# Designing a minibinder against a bacterial DUF86 protein

The target is a bacterial DUF86 domain-containing protein: MKDDRVYGQYIAERIARIERYTAAGEHAFYEDEKTQDAVLRNLQTLAESTQRLSEEIKQQYAVIDWRSISGFRNVVVHDYLGIDPRQIWRIVADDLPILKQVIHRMRRDLGAS

The starting design is a 68-residue minibinder: MSEETLKILKQMAERIKEAKKKTGLDKSELKSIAYFNFGIFAASNKEDENLAEARKEYKKLIKEVLDE

The two are predicted to dock like this:
């Protein structure tokens, strides 16, 4: 059985972990391959968790392009070595905060029901 | 940019237009999500060799959708 509350919490926890890993900033991120790998792994599992969200909740949040998130997960899985650290940083710096806000709203809605 | 990519960008912009009608999200929130969607699309799309052109066109489409 899918459990949107469980996967929503998992996504939120992965976002928080990535934020902690990248707190030293962009320059430090580019110089630390271990951190790059940890962030990428957490982005992969985050994306996998979004695939586990129900169609009902995804339709409620259809403003998000869930298909593209699944596409990104496939790139991580199949072309890991070709991923540019600058692109990863852009996702962390620009995209992840927006997803965080959406996930926060989703979790509040799920808690209210 | 390819015709297939342009079709995808229009579909992405239409998603934002539909959300404007159906949700209480304001223009700032919709714009932020629109660029989130593009950022992830760009990261997942290995077949489009001119993402700079795609970004420019997408910004135009989003501006039109949100200014209506």
């Amino acid at each position: 059985m899918k459990d949107d509350r469980v996967y929503g919490q998992y996504i939120a926890e992965r976002i928080a972990r990535i934020e902690r890993y990248t707190a030293a900033g962009e320059h430090a991120f580019y110089e630390d391959e271990k951190t790059q790998d940890a962030v990428l792994r957490n982005l992969q599992t985050l994306a996998e968790s979004t695939q586990r969200l129900s169609e009902e909740i995804k339709q409620q949040y259809a403003v998000i392009d869930w298909r593209s998130i699944s596409g990104f997960r496939n790139v991580v899985v199949h072309d890991y070595l070709g991923i540019d650290p600058r692109q990863i940083w852009r996702i962390v710096a620009d995209d992840l905060p927006i997803l965080k806000q959406v996930i926060h709203r989703m979790r509040r809605d799920l808690g209210a029901s | 940019m390819s015709e297939e990519t342009l079709k995808i960008l229009k579909q992405m912009a239409e998603r934002i237009k539909e959300a404007k009608k159906k949700t209480g999200l304001d223009k700032s929130e919709l714009k932020s999500i629109a660029y989130f969607n593009f950022g992830i699309f760009a990261a997942s799309n290995k077949e489009d060799e001119n993402l700079a052109e795609a970004r420019k066109e997408y910004k135009k489409l989003i501006k039109e959708v949100l200014d209506e």

Every structure and binding effect described here is computed, not measured. The binder residues discussed are numbered 50 or lower, and the target residues 61 or higher.

The binder's second helix lies across the target's helices, with Ile33, Phe36 and Ile40 against a largely hydrophobic surface. Asn37 hydrogen-bonds to the backbone of the target loop containing Val63 and Asp65, which Arg15 also reaches from the first helix. Each variant is compared with the parent sequence, meaning the best design so far.

## I40M

What happens when methionine replaces isoleucine in the second helix? I40M is predicted to strengthen binding and enters the parent sequence. Met40 keeps the contacts with target Ser68, Ile69 and Asp95 and adds Ile91, suggesting that a longer, flexible chain fills this site better.

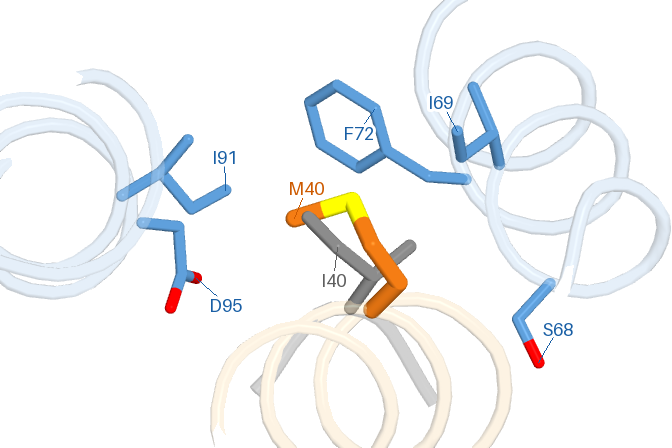
I40M, with the old side chain gray, the new one orange, and target residues including Ile69 and Ile91 blue. In every panel, a dashed line is a polar contact in that particular model; only those that persist from model to model count as bonds in the text.

## F41Y

Does a hydroxyl on the neighboring ring matter? F41Y is computed to be neutral and is not kept. Either ring only grazes target Ser68. Binder Ser44 and Lys46 gain hydrogen bonds to the target backbone, without evident benefit.

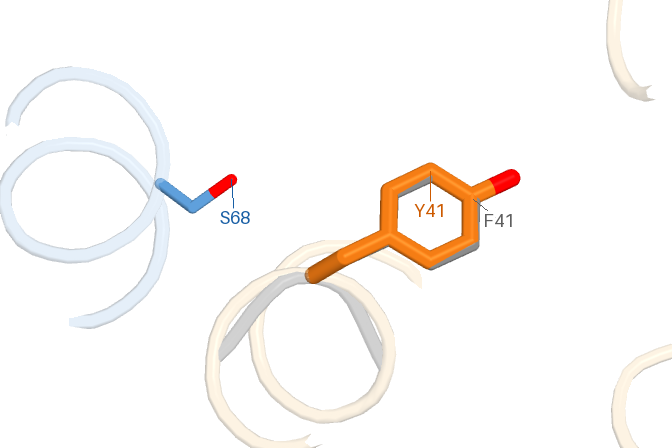
F41Y beside target Ser68.

## N50D

What does a negative charge do in the following loop? N50D is predicted to be tolerated, but brings no gain and is dropped. Neither side chain makes lasting contact with the target.

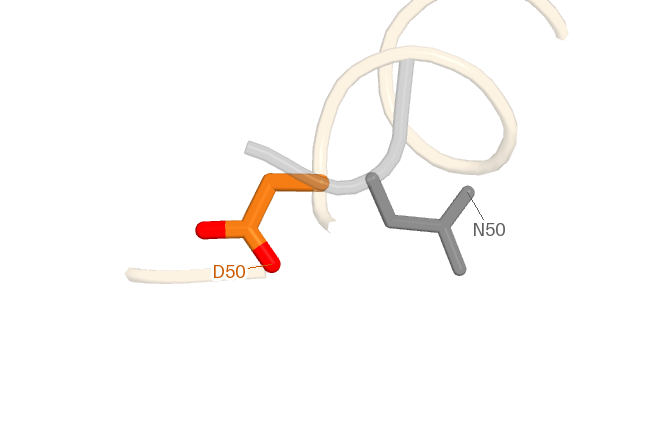
N50D, with no target residue close enough to show.

## L25F, I33K, Y35N and A43R

How do these four substitutions fare together? The variant is a far poorer predicted binder. Phe25 settles against target Val63 and Arg105, and Arg43 pairs with Asp95, while Asn35 loses a marginal contact. However, Lys33 gives up Val102 as it hydrogen-bonds to Gln101, and binder Met40 loses Ile91. Crowding charges onto a hydrophobic surface may cost more than the new polar bonds return.

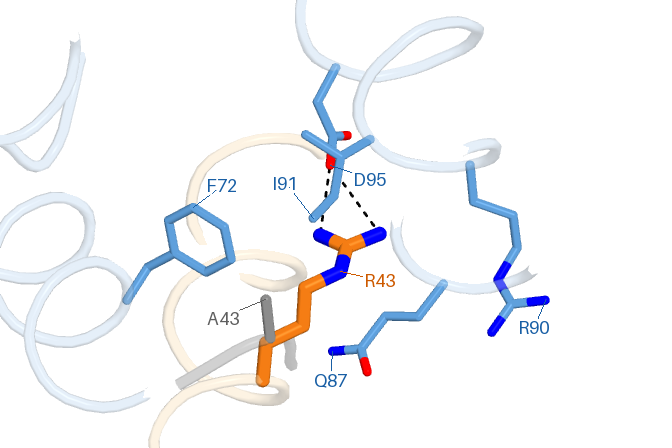
A43R among target Phe72, Ile91 and Asp95.

## N37T

Can threonine stand in for asparagine? N37T is predicted to be severely damaging, and no reliable bound arrangement emerges. Asn37 hydrogen-bonds to the backbone of target Val63 and Asp65. The shorter, branched threonine probably cannot reproduce the amide's geometry.

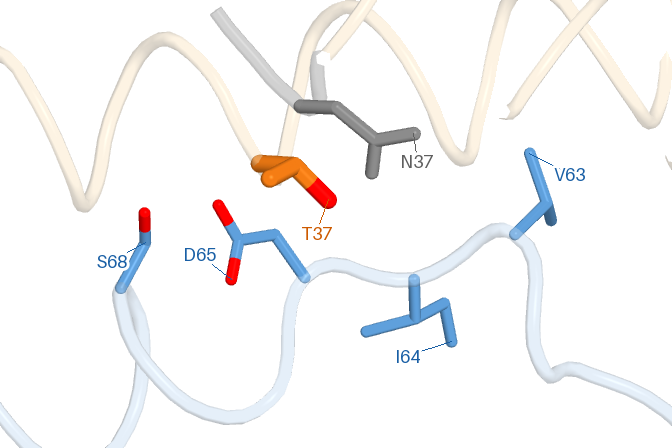
N37T by target Val63, Ile64 and Asp65.

## R15Y, S32N and A43S

What follows from changing both helices at once? This combination is computed to be strongly unfavorable. Tyr15 retains the hydrogen bond to target Ala62 but loses the salt bridge to Asp65. Asn32 still meets Ile98, and Ser43 stays against Phe72, adding a backbone hydrogen bond to Gln87. These modest shifts do not explain so large a decline.

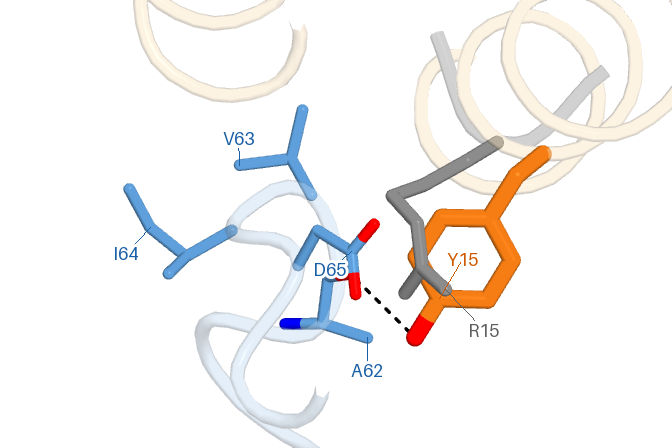
R15Y near target Ala62, Val63 and Asp65.

## S32Q, M40L, S44W and E47Y

Is there room for this set of mostly larger residues? Together they are predicted to weaken binding greatly, leaving the complex too uncertain to read contacts from. In the parent sequence, Ser44 sits against target Gly71, so tryptophan could be too bulky there, though any of the substitutions may contribute.

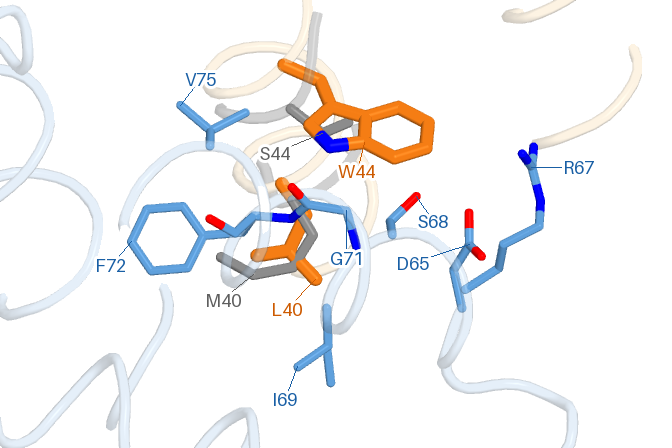
M40L and S44W near target Ser68, Ile69, Gly71 and Phe72.

## R15L, G24D and L25F

What about changing the first helix and the loop after it? The result is a better predicted binder and becomes the parent sequence. Asp24 forms a salt bridge with target Arg105, and Phe25 rests against Tyr61, Val63 and Arg105, where leucine made only glancing contact. Leu15 still touches Asp65 but surrenders arginine's polar bonds. The loop's gains plausibly outweigh that loss, although no substitution is isolated.

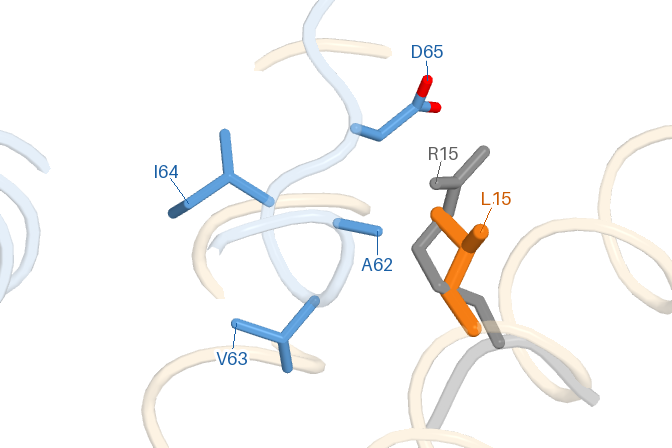
R15L beside target Ala62, Val63 and Asp65.

## M12S, I33T, Y35D and F41W

How does the binder respond to this group? It is predicted to be highly damaging. Thr33 trades target Val102 for Ile64, and Ser12 loses methionine's light contact with Asp65 and Ser68. Asp35 brings a negative charge near Asp95, while Trp41 merely brushes Ser68. Poorer hydrophobic packing and charge repulsion are both possible causes.

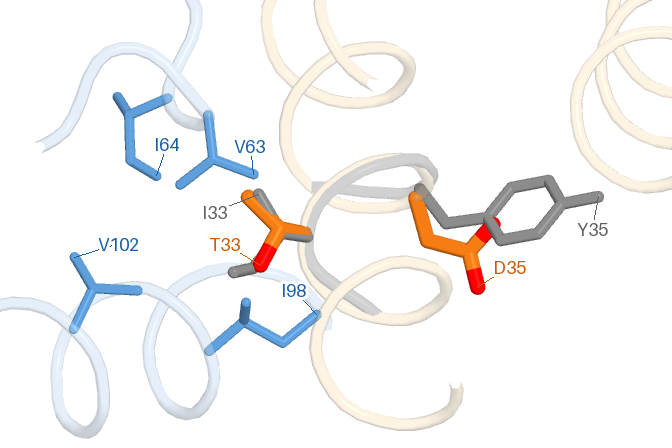
I33T and Y35D, with target Val63, Ile64, Ile98 and Val102.

## E47K

Does reversing a loop charge make a difference? E47K leaves predicted binding essentially unchanged and is not adopted. Neither residue engages the target steadily, so the charge probably has little to act on.

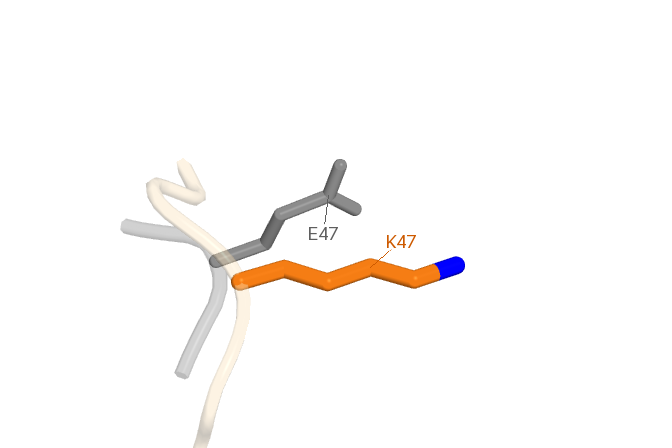
E47K, with no target residue near enough to draw.

## L15I, L30Q and S32E

What comes of pairing a leucine isomer with two polar replacements? The variant is computed to be unfavorable. Ile15 adds contact with target Val63, but Gln30 loses its faint touch there, and Glu32 sets a charge against hydrophobic Ile98. Binder Asp24 also loses its salt bridge to Arg105, which may outweigh small packing gains elsewhere.

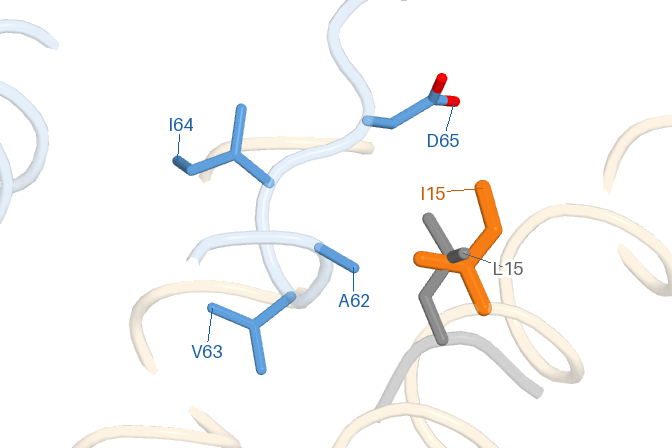
L15I next to target Val63 and Asp65.

## A19L, L30D, S32R and S44H

Can the interface accommodate these four? They make a much poorer predicted binder, with no dependable placement on the target. Small Ala19, Ser32 and Ser44 previously lay against target Val63, Ile98 and Gly71, respectively. Enlarging them may prevent a close fit, and aspartate at position 30 could disturb the binder's own packing.

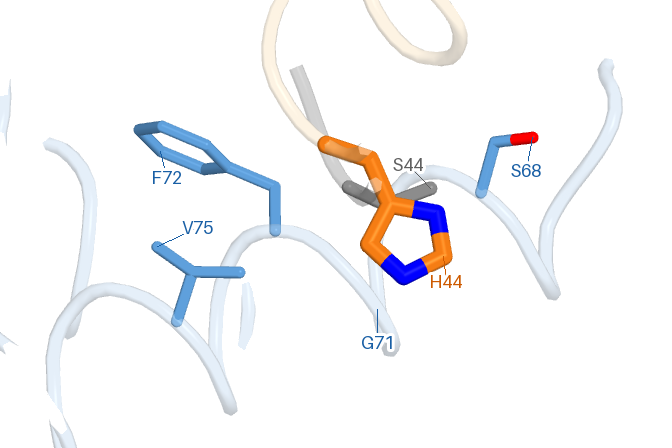
S44H near target Gly71, Phe72 and Val75.

## M12S

What does M12S do alone? It is predicted to weaken binding. Ser12 no longer reaches target Asp65 or Ser68, and binder Leu15 loses Asp65 too. Despite its light contact, methionine seems to help position the first helix.

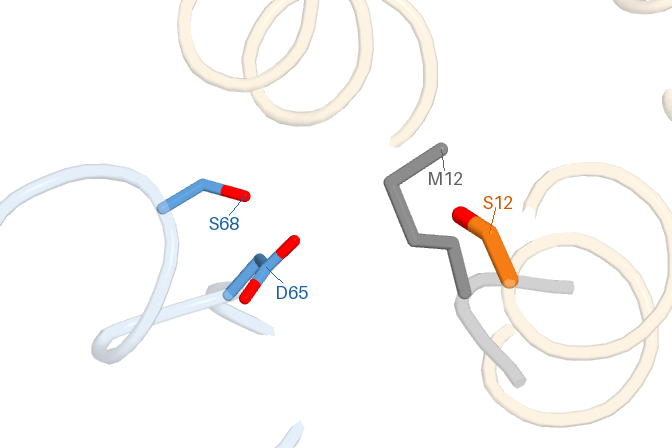
M12S near target Asp65 and Ser68.

## K17R

Does it matter which basic residue occupies position 17? K17R is computed to make no real difference, so lysine stays. The charge is conserved, and neither side chain holds a contact with the target.

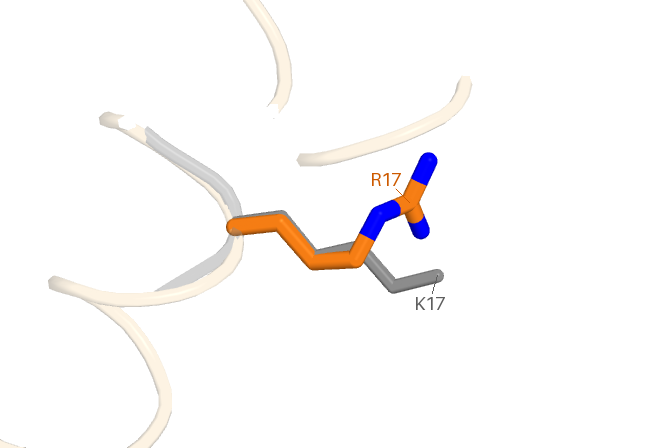
K17R, with no target residue in drawing range.

## A42E

What does glutamate do late in the second helix? A42E is predicted to be tolerated without improvement and is left out. Alanine skims target Gln87, whereas Glu42 forms a salt bridge with Arg90. The pairing may only repay the cost of taking both charges partly out of water.

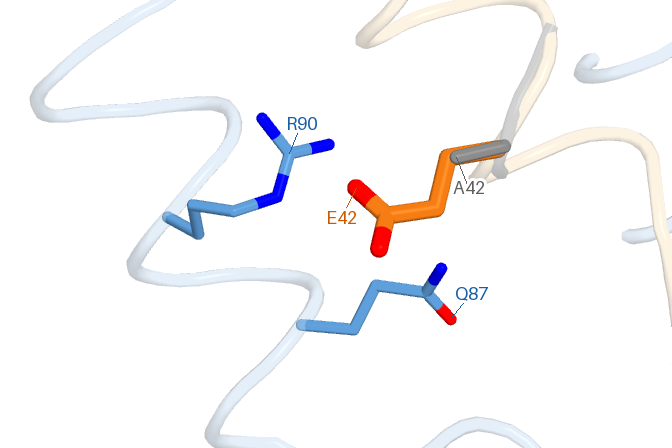
A42E beside target Gln87 and Arg90.

## I8F, Q11R, M12A and F25N

How does this reworking of the first helix and loop turn out? It is computed to be very unfavorable. Asn25 loses the ring's packing on target Tyr61, Val63 and Arg105, and the salt bridge from binder Asp24 disappears. Ala12 falls out of contact, and Phe8 only skirts the surface. Arg11 pairs with Asp65 but approaches the like-charged Arg67. Lost packing and repulsion probably both contribute.

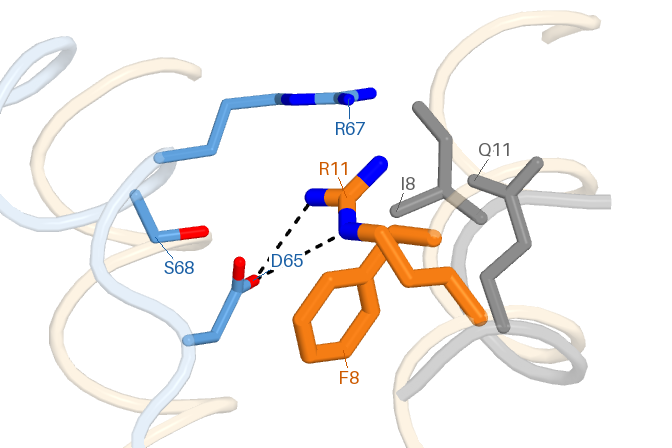
Q11R and I8F near target Asp65, Arg67 and Ser68.

## I8K, F41Y, S44A and K46P

What happens with substitutions at both ends of the interface? The set is predicted to be advantageous, and all four enter the parent sequence. Lys8 forms a salt bridge with target Asp65, and binder Leu15 gains Val63. Ala44 stays against Gly71, while Pro46 meets Val75, where lysine had no stable contact in the preceding parent sequence. Tyr41 still only grazes Ser68 and was neutral alone, so the other three are likelier sources of the gain.

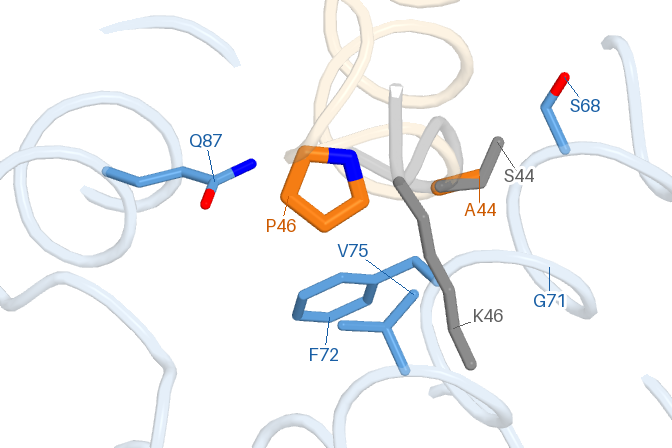
S44A and K46P by target Gly71, Phe72 and Val75.

## M40A, A44S and P46K

What if position 40 shrinks while 44 and 46 revert? Binding is predicted to weaken. Ala40 retains only target Ser68, losing Ile69, Ile91 and Asp95. Ser44 still meets Gly71, and Lys46 touches Val75 and pairs with Asp79. That salt bridge apparently cannot make up for the space methionine leaves, though the reversions may also matter.

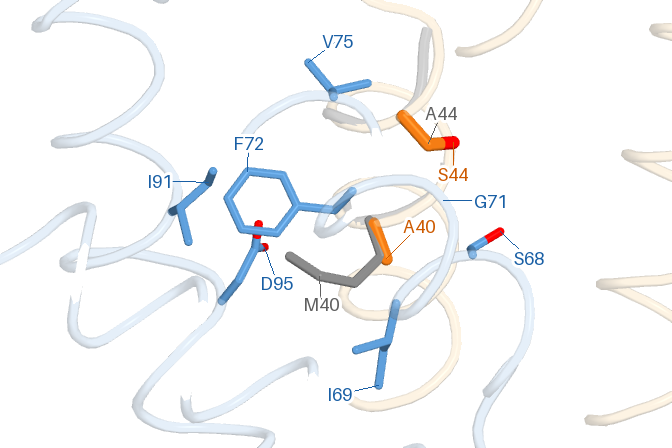
M40A and A44S with target Ser68, Ile69, Gly71 and Ile91.

## E29K, L30Q, M40E and A42H

How does a more polar second helix fare? This variant is predicted to be deeply damaging and yields no trustworthy complex. Lys29 replaces the acidic partner of target Arg105 with a like charge, and Glu40 puts an acid where methionine met Ile69, Ile91 and Asp95. Either could be disruptive, but their effects cannot be separated from those of Gln30 and His42.

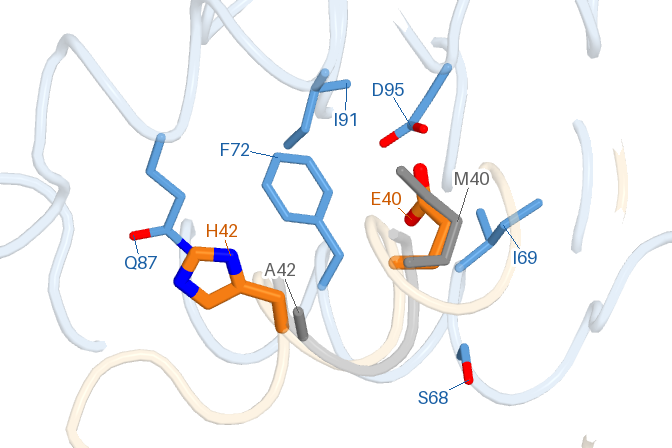
M40E and A42H near target Ile69, Gln87, Ile91 and Asp95.

## The resulting design

The best design carries I8K, R15L, G24D, L25F, M40M's predecessor isoleucine replaced by methionine (I40M), F41Y, S44A and K46P. It is a far better predicted binder than the start, with a confidently modelled interface.

Its sequence is: MSEETLKKLKQMAELIKEAKKKTDFDKSELKSIAYFNFGMYAAANPEDENLAEARKEYKKLIKEVLDE

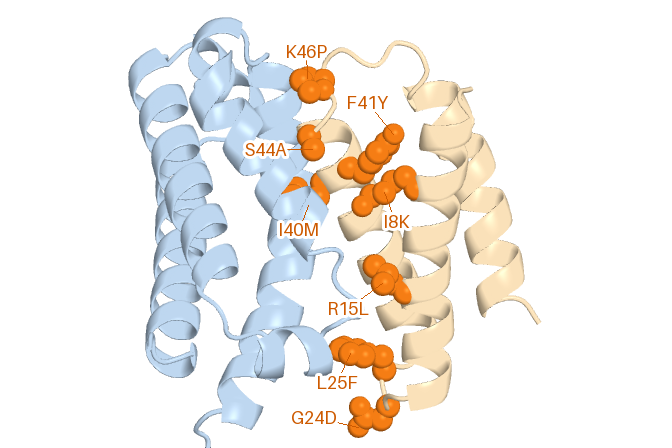
The final complex, with the target pale blue, the binder pale orange, and side chains that differ from the start as orange spheres.

## What this target wants

The predictions favor a hydrophobic center on the binder's second helix: Ile33 against target Val63 and Val102, Phe36 against Ile64, Ile69, Ile98 and Leu99, and flexible Met40 reaching Ile91. Phe36 was never varied, so its role is inferred from contacts. Beside them, position 37 needs asparagine's hydrogen bonds to the target loop, which threonine appears unable to replace.

Around this center, the favored design offers acidic Asp24 and Glu29 to target Arg105, an aromatic Phe25 to Tyr61, and Lys8 to Asp65, with Met12 and Leu15 packed alongside. It keeps small residues at 19, 32, 43 and 44 and places Pro46 on Val75. Most of these preferences come from grouped substitutions and are less certain individually.

The predictions argue against shortening Met12 or Met40, putting charged or polar residues at 33 or 40, enlarging the small residues, and bringing like charges together. The changes tried at 17, 47 and 50 matter little, and an added salt bridge does not by itself ensure stronger predicted binding.